A tryptophan stands out at this binding site, lying beside a proline between two closely spaced cysteines. It belongs to the target, the thiol reductase thioredoxin from a Candidatus Bathyarchaeota archaeon. The binder is a 116-residue nanobody.

Target sequence: MSDVLTVVDFWHERCPWCLMLDPVINELAEEYAGKIKFVKLNVLQSLGNRKLALSYGIMGTPTLVFFCAGRIVGQAVGFMPKENLKKILNDMLQRHRDCIEKSTPLEI

Starting binder: QLQLVESGGGLVQAGGSLRLSCTASGSTGNMGWFRQGPGKEREFVAYINKNGDSTYYADSVKGRFTISRDNAKNTLYLQMNSLKSEDTAVYYCAAEDPSDIAGYVWGKGTRVTVSS

Computed backbone of the complex, before any changes:
């Protein structure tokens, strides 16, 4: 079982700001190993991926969506420098703690 | 449909300078320069926000390259000084398209060759 905060990076190959964000995400994935699970979702890879992004209200890339047990606890749109993103990650870790303390699991 | 056209590329000796331009066919949001060297993936070079008051550079070009924009002319610039052989690449302009929520536009690129 994983109660780890999950971050989904909605991106695609034609997105310049995604290219700019990638090295920042890679560094933070190492720094937060064991605390945050980073997942990439290519919105152009399939129609299913595009429809999924739209169902979450993703209107542009890059967009980071933060999940706790299948629930969205936050969202960050566009590029930002590493220090700004670290502040968001730490806030989302707090929201994840609050979610876990109050939540009944969606599945058992 | 927003279009971007780069110009100013060419052959230059190491240590030299070159100024790239990118003219947009209309208004743009945030803009940036990217480059692709021989046998390499496209990489970020420099970024400027719409208002021109916030810039960001790749570590490899800090202190040598300066990004700027003239919104009245819909033109983005890259001043490249102290050029090195590793700066040899096709340079691409990229811009947010304010009329399309997820829209980005790439230029076709301009070649820069730095000879030693």
């Amino acid at each position: 079982m994983s109660d780890v905060l999950t971050v989904v990076d909605f991106w695609h190959e034609r997105c310049p700001w995604c290219l700019m964000l990638d090295p920042v995400i890679n560094e933070l994935a190492e720094e937060y190993a064991g605390k945050i699970k980073f997942v990439k979702l290519n919105v152009l890879q399939s129609l299913g991926n595009r429809k999924l992004a739209l169902s979450y209200g993703i209107m542009g890339t890059p967009t980071l969506v933060f999940f706790c047990a299948g629930r969205i606890v936050g969202q960050a749109v566009g590029f930002m420098p590493k220090e700004n993103l670290k502040k968001i990650l730490n806030d989302m870790l707090q929201r994840h703690r609050d979610c876990i303390e109050k939540s009944t699991p969606l599945e058992i | 449909q927003l279009q971007l056209v780069e110009s100013g590329g060419g052959l230059v000796q190491a240590g030299g300078s070159l100024r790239l331009s990118c003219t947009a066919s209309g208004s743009t949001g945030n803009m940036g320069w990217f480059r692709q060297g021989p046998g390499k993936e496209r990489e970020f070079v420099a970024y400027i926000n719409k208002n021109g008051d916030s810039t960001y550079y790749a570590d490899s070009v800090k202190g040598r390259f300066t990004i700027s924009r003239d919104n009245a002319k819909n033109t983005l610039y890259l001043q490249m000084n102290s050029l090195k052989s590793e700066d040899t690449a096709v340079y691409y302009c990229a811009a947010e398209d304010p009329s399309d929520i997820a829209g980005y536009v790439w230029g076709k690129g301009t070649r820069v060759t730095v000879s030693s």

Numbering runs sequentially along each chain, without an antibody scheme. The tryptophan is target W17, and at the start binder F34, Y47, E96 and Y104 all rest against it. Every structure and outcome here is a computational prediction about the interface, and none is a measurement.

## Variant 1: Y104L

Y104L, in the binder's third complementarity-determining loop (CDR3), is predicted to be neutral and is not kept. Tyrosine lies against target C15, P16 and W17 and hydrogen-bonds to T61, whereas leucine retains only P16 and W17. The binder shifts, losing some contacts and gaining others with target F79 and I58, which may compensate.

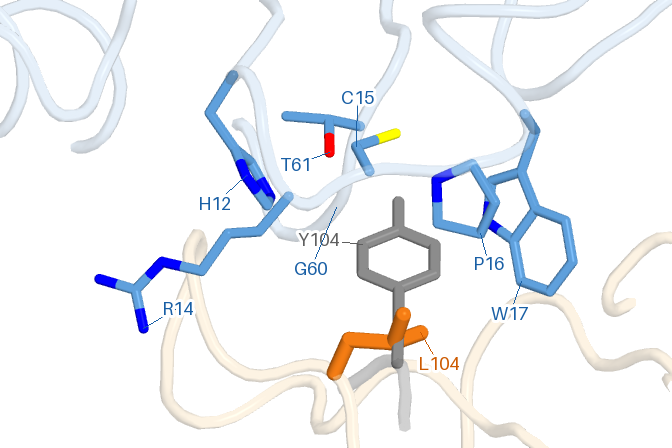
Y104L near target C15, P16, W17 and T61, with the old side chain gray, the new one orange and target residues blue. Only one of the repeated predictions is pictured each time, with dashes for its possible hydrogen bonds; the text goes by what most predictions agree on, which may be fewer bonds.

## Variant 2: A94S

At the base of CDR3, A94S is predicted to be tolerated, leaving the running best unchanged. Alanine sits against target P16, which the more polar serine only grazes. As the binder shifts, its D100 gains a salt bridge to target R50 while its E96 loses a hydrogen bond to W17, so gains and losses may cancel.

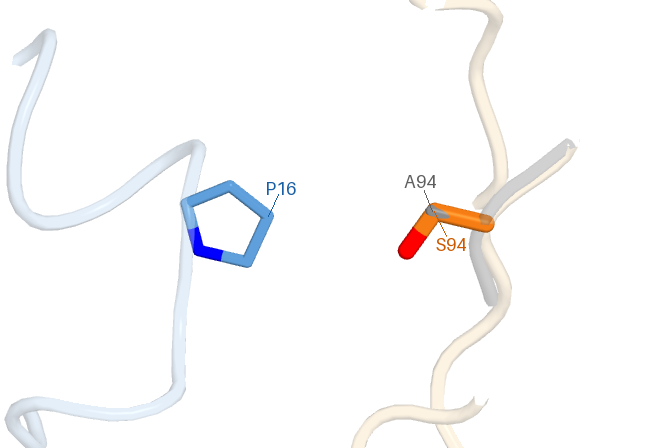
A94S beside target P16, with the old binder superimposed on the new pose.

## Variant 3: E96I

The CDR3 mutation E96I comes out behind in the prediction. Glutamate both touches and hydrogen-bonds to target W17. Isoleucine's side chain cannot make that bond, a plausible cost, although the variant has no reliable placement to inspect.

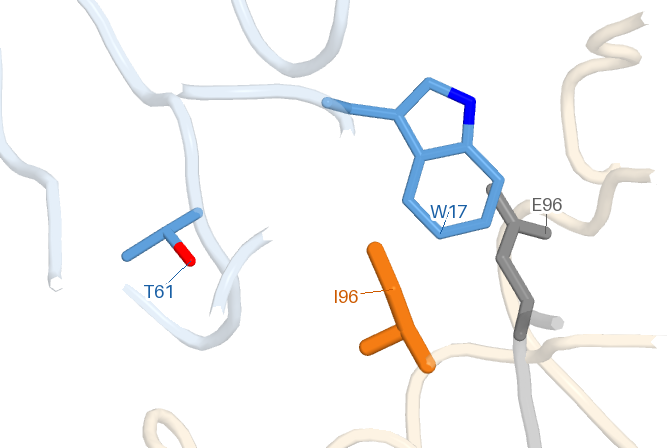
E96I with target W17 and T61.

## Variant 4: Y104W

Y104W is predicted to destabilize the complex. The new ring's position is uncertain, but it may be too bulky for the space tyrosine occupies between target C15, P16, W17 and T61.

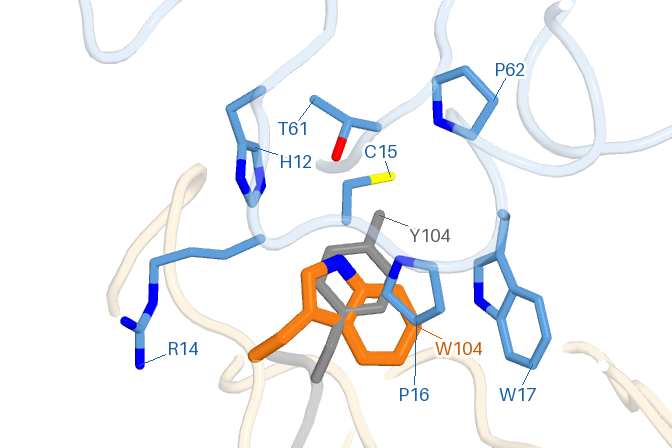
Y104W among target C15, P16, W17 and T61.

## Variant 5: G32Y and A94Y

Together, G32Y and A94Y are predicted to be deleterious. Binder G32, just after CDR1, skims target W17, and A94 meets P16. Two tyrosines could crowd this patch, but neither is placed with confidence and neither can be blamed alone.

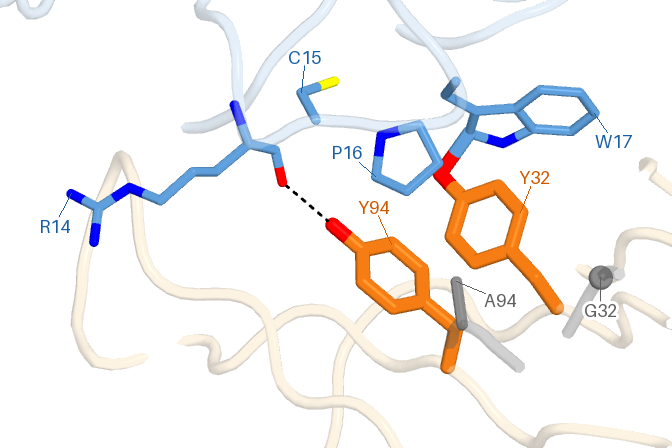
G32Y and A94Y near target R14, C15, P16 and W17.

## Variant 6: E96W

E96W is predicted to be damaging, with no dependable binding geometry. Like isoleucine, tryptophan removes the carboxylate that can accept a hydrogen bond from target W17. The two results suggest that hydrophobic bulk is a poor substitute for this polar contact.

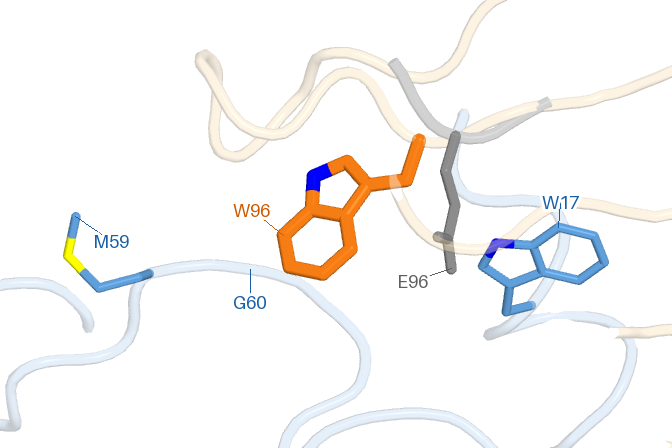
E96W with target W17, M59 and G60.

## Variant 7: Y104Q

The prediction puts Y104Q behind the running best. Glutamine can form hydrogen bonds but offers much less nonpolar surface to target P16 and W17. Its contacts are unresolved, though the contrast with leucine hints that this surface matters.

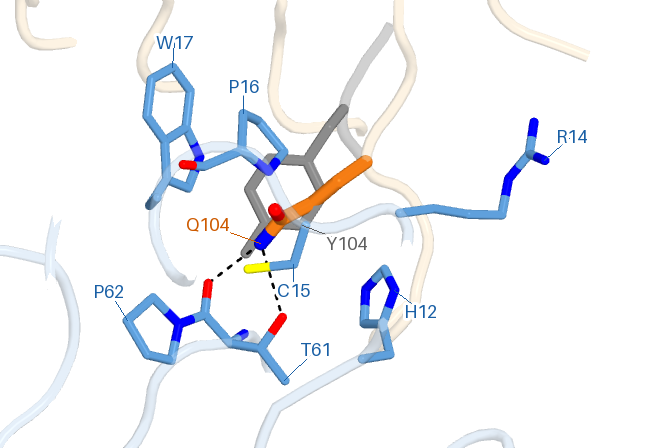
Y104Q near target C15, P16, W17 and T61.

## Variant 8: Y104R

Y104R is also predicted to be deleterious. Arginine puts a flexible, charged side chain where a ring covered target P16 and W17. Burying that charge may be costly, but the modelled arrangement is too uncertain to show it.

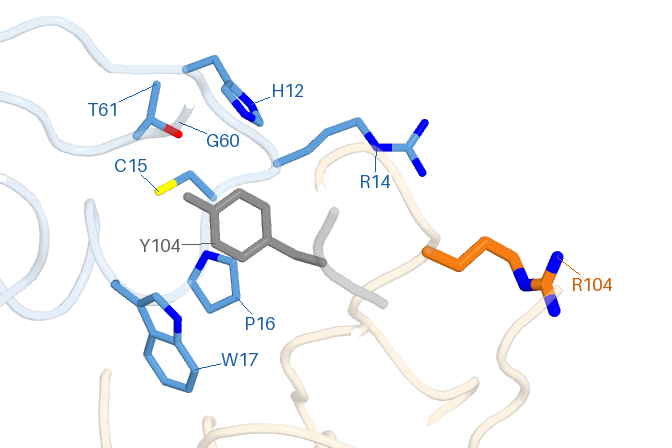
Y104R laid onto the earlier pose, near target P16, W17 and T61.

## Variant 9: N30M and I101L

N30M in CDR1 and I101L in CDR3 are jointly predicted to be advantageous, and both enter the running best. The old residues only brush target W17 and M59, respectively. M30 now reaches target W17, T61 and G78, while L101 nestles against V43, I58 and G60 and hydrogen-bonds through its backbone to H12.

The binder also moves, bringing its E96 into a hydrogen bond with the target T61 backbone and giving up some contacts with L19, M20 and P16. Broader nonpolar packing probably helps, but the credit cannot be divided between the mutations.

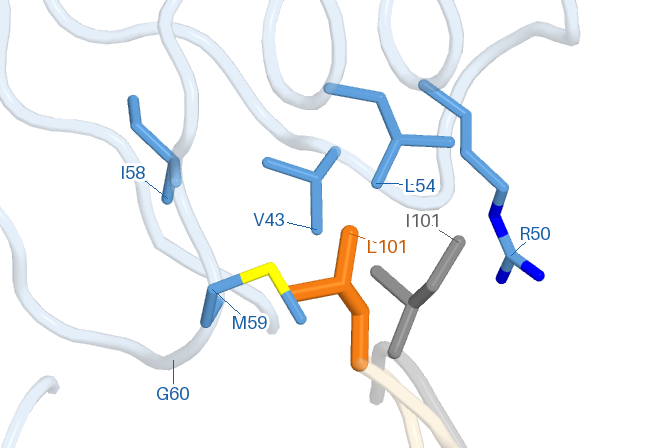
I101L with target V43, I58, M59 and G60, the old binder superimposed on the new pose.

## Variant 10: P98W

In CDR3, P98W is predicted to be strongly damaging. Proline hardly reaches target M59, so lost contact explains little. Tryptophan may crowd the interface or distort the loop, though no trustworthy pose emerges.

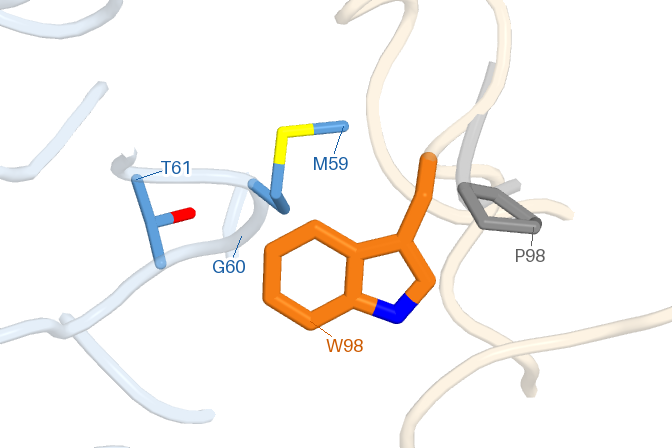
P98W laid onto the earlier pose, beside target M59, G60 and T61.

## Variant 11: Y47V

Y47V, just before CDR2, comes out behind in the prediction. Both residues touch target W17, so the contacts alone do not explain the difference. The smaller valine may cover the target's ring less fully.

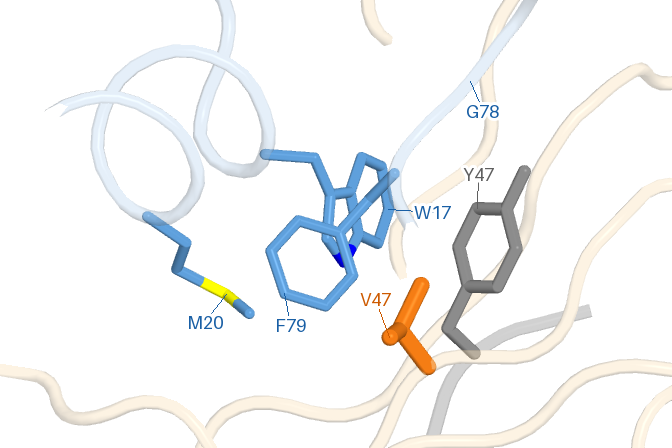
Y47V with target W17, M20, G78 and F79.

## Variant 12: Y47L

Y47L is likewise predicted to destabilize the complex, and its fit against target W17 is uncertain. Since leucine is larger than valine yet also falls short, tyrosine's flat ring or its hydroxyl may be what counts.

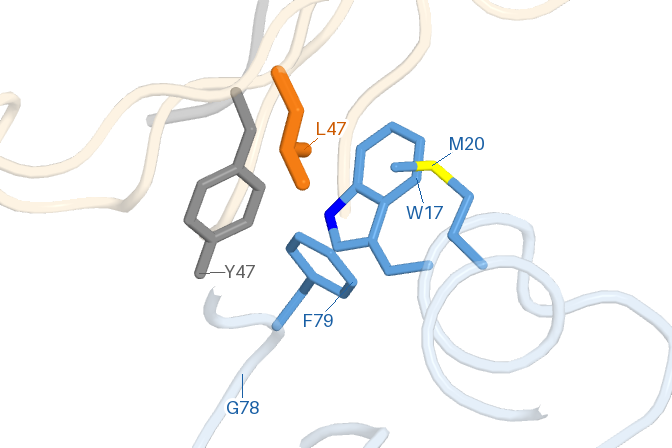
Y47L near target W17, M20, G78 and F79.

## Variant 13: L101T

L101T is predicted to be deleterious. Leucine covers target V43, I58 and G60, while threonine cannot be placed reliably. A shorter, polar side chain probably suits this largely hydrophobic patch poorly.

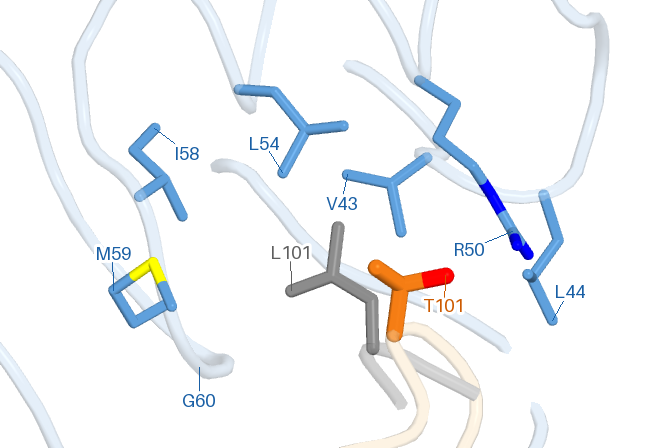
L101T laid onto the earlier pose, near target V43, I58 and G60.

## Variant 14: P98A

P98A is predicted to be beneficial and is carried forward. Alanine makes no lasting target contact, losing even proline's faint touch on M59, but binder E96 now meets target G60. The benefit may be indirect, with a small residue free of proline's backbone constraint letting CDR3 settle.

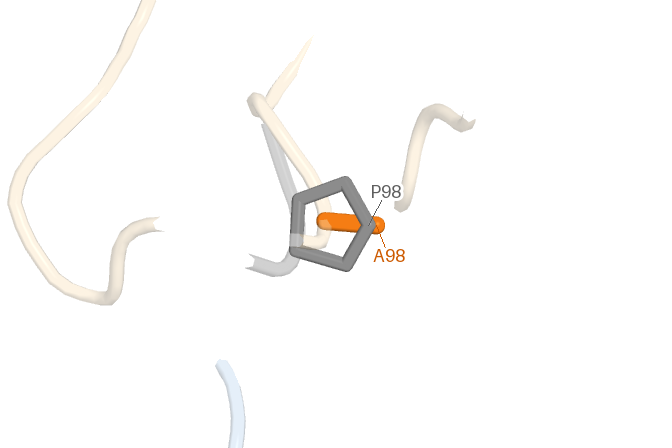
P98A, with no target residue close enough to be drawn.

## Variant 15: M30N and L101I

Restoring two starting residues with M30N and L101I comes out behind in the prediction. M30 lies against target W17, T61, P62 and G78, whereas asparagine only skims W17 and G78. Isoleucine trades target V43 and L54 for M59 and T61, and adds a backbone hydrogen bond to H12. The result supports keeping M30 and L101, again without separating their effects.

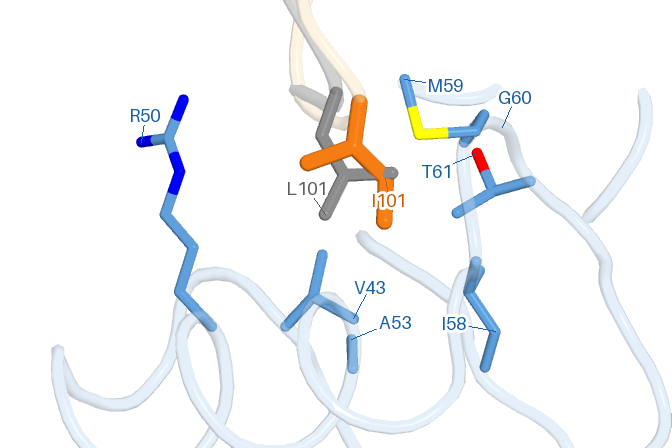
L101I among target V43, I58, M59, G60 and T61.

## Variant 16: S54F

S54F in CDR2 is predicted to stabilize the complex and joins the running best. Serine has no consistent partner, while phenylalanine lightly touches target F79, M80, P81 and N84. The ring may extend nonpolar coverage at the interface's edge, although these contacts are tenuous.

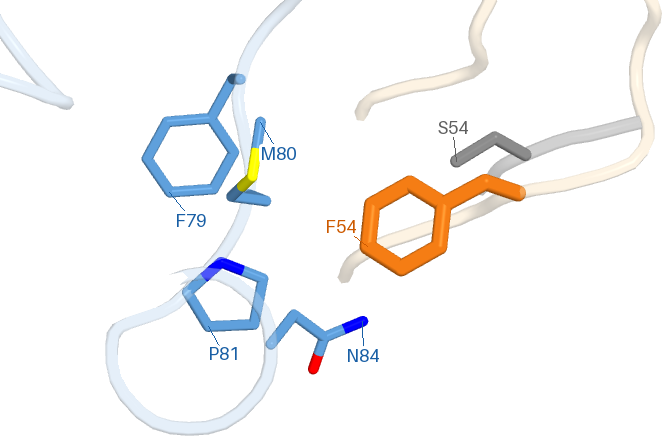
S54F beside target F79, M80, P81 and N84.

## Variant 17: Y104R

On the updated running best, Y104R falls far behind in the prediction. Tyrosine still lies against target C15, P16 and W17 and hydrogen-bonds to the T61 backbone. Arginine again yields no credible placement, suggesting that the intervening mutations have not made this spot welcoming to a positive charge.

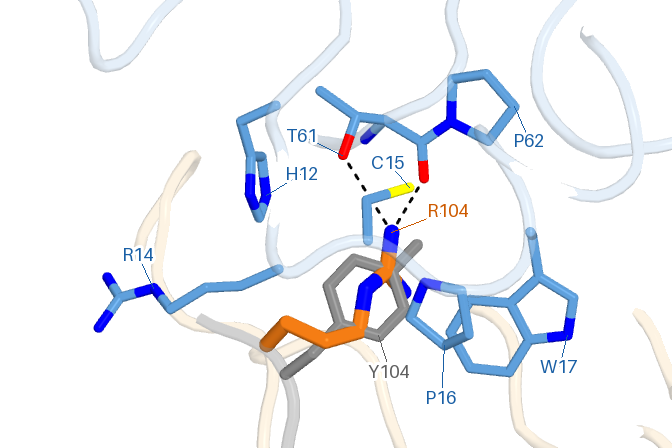
Y104R with target H12, C15, P16, W17 and T61.

## Variant 18: A94L

A94L comes out ahead in the prediction and is kept. Alanine by now only grazes target W17, whereas leucine presses against both P16 and W17, although binder F34 loses its contact with P16. A medium-sized hydrophobic side chain seems to fill space that alanine and serine leave open.

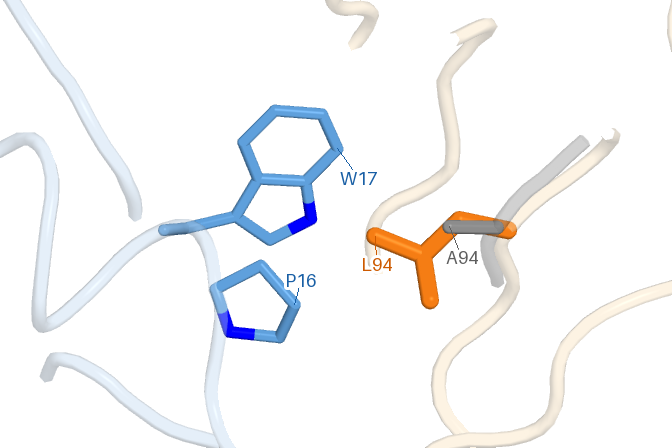
A94L against target P16 and W17.

## The resulting design

The overall best carries N30M, S54F, A94L, P98A and I101L. It comes out far ahead of the start in the prediction, with a confidently modelled interface.

Final binder: QLQLVESGGGLVQAGGSLRLSCTASGSTGMMGWFRQGPGKEREFVAYINKNGDFTYYADSVKGRFTISRDNAKNTLYLQMNSLKSEDTAVYYCLAEDASDLAGYVWGKGTRVTVSS

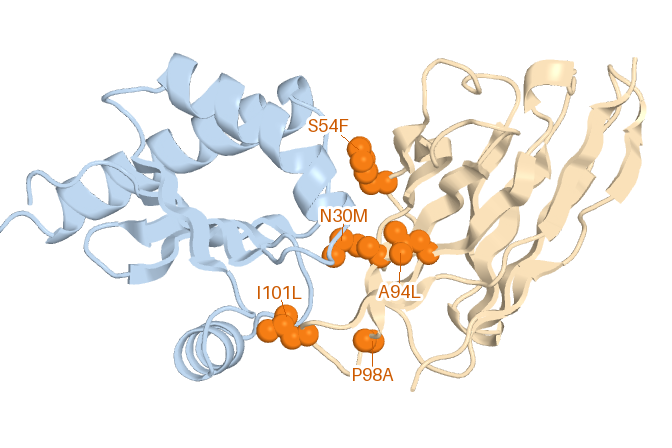
The whole final complex, with the target pale blue, the binder pale orange and side chains that differ from the start as orange spheres.

## What this target wants

The predictions favor a hydrophobic and aromatic enclosure around target W17, supplied by binder M30, F34, F44, Y47, L94 and Y104. Tyrosine suits positions 47 and 104, where it combines packing with hydrogen bonds to the target backbone at F79 and T61, respectively. Leucine is tolerated at 104 in the starting design.

Nonpolar side chains are also favored on the flanks, where binder L101 covers the patch around target V43, L54 and I58, and binder F54 and Y56 cover target F79 to P81. Glutamate is preferred at binder position 96, hydrogen-bonding to the target T61 backbone, and binder D100 forms a salt bridge with target R50. At position 98, the small alanine fares best among the residues tried.

The predictions argue against tryptophan, glutamine or arginine at binder position 104, hydrophobic replacements at 96, aliphatic ones at 47, threonine at 101, tryptophan at 98, and paired tyrosines at 32 and 94.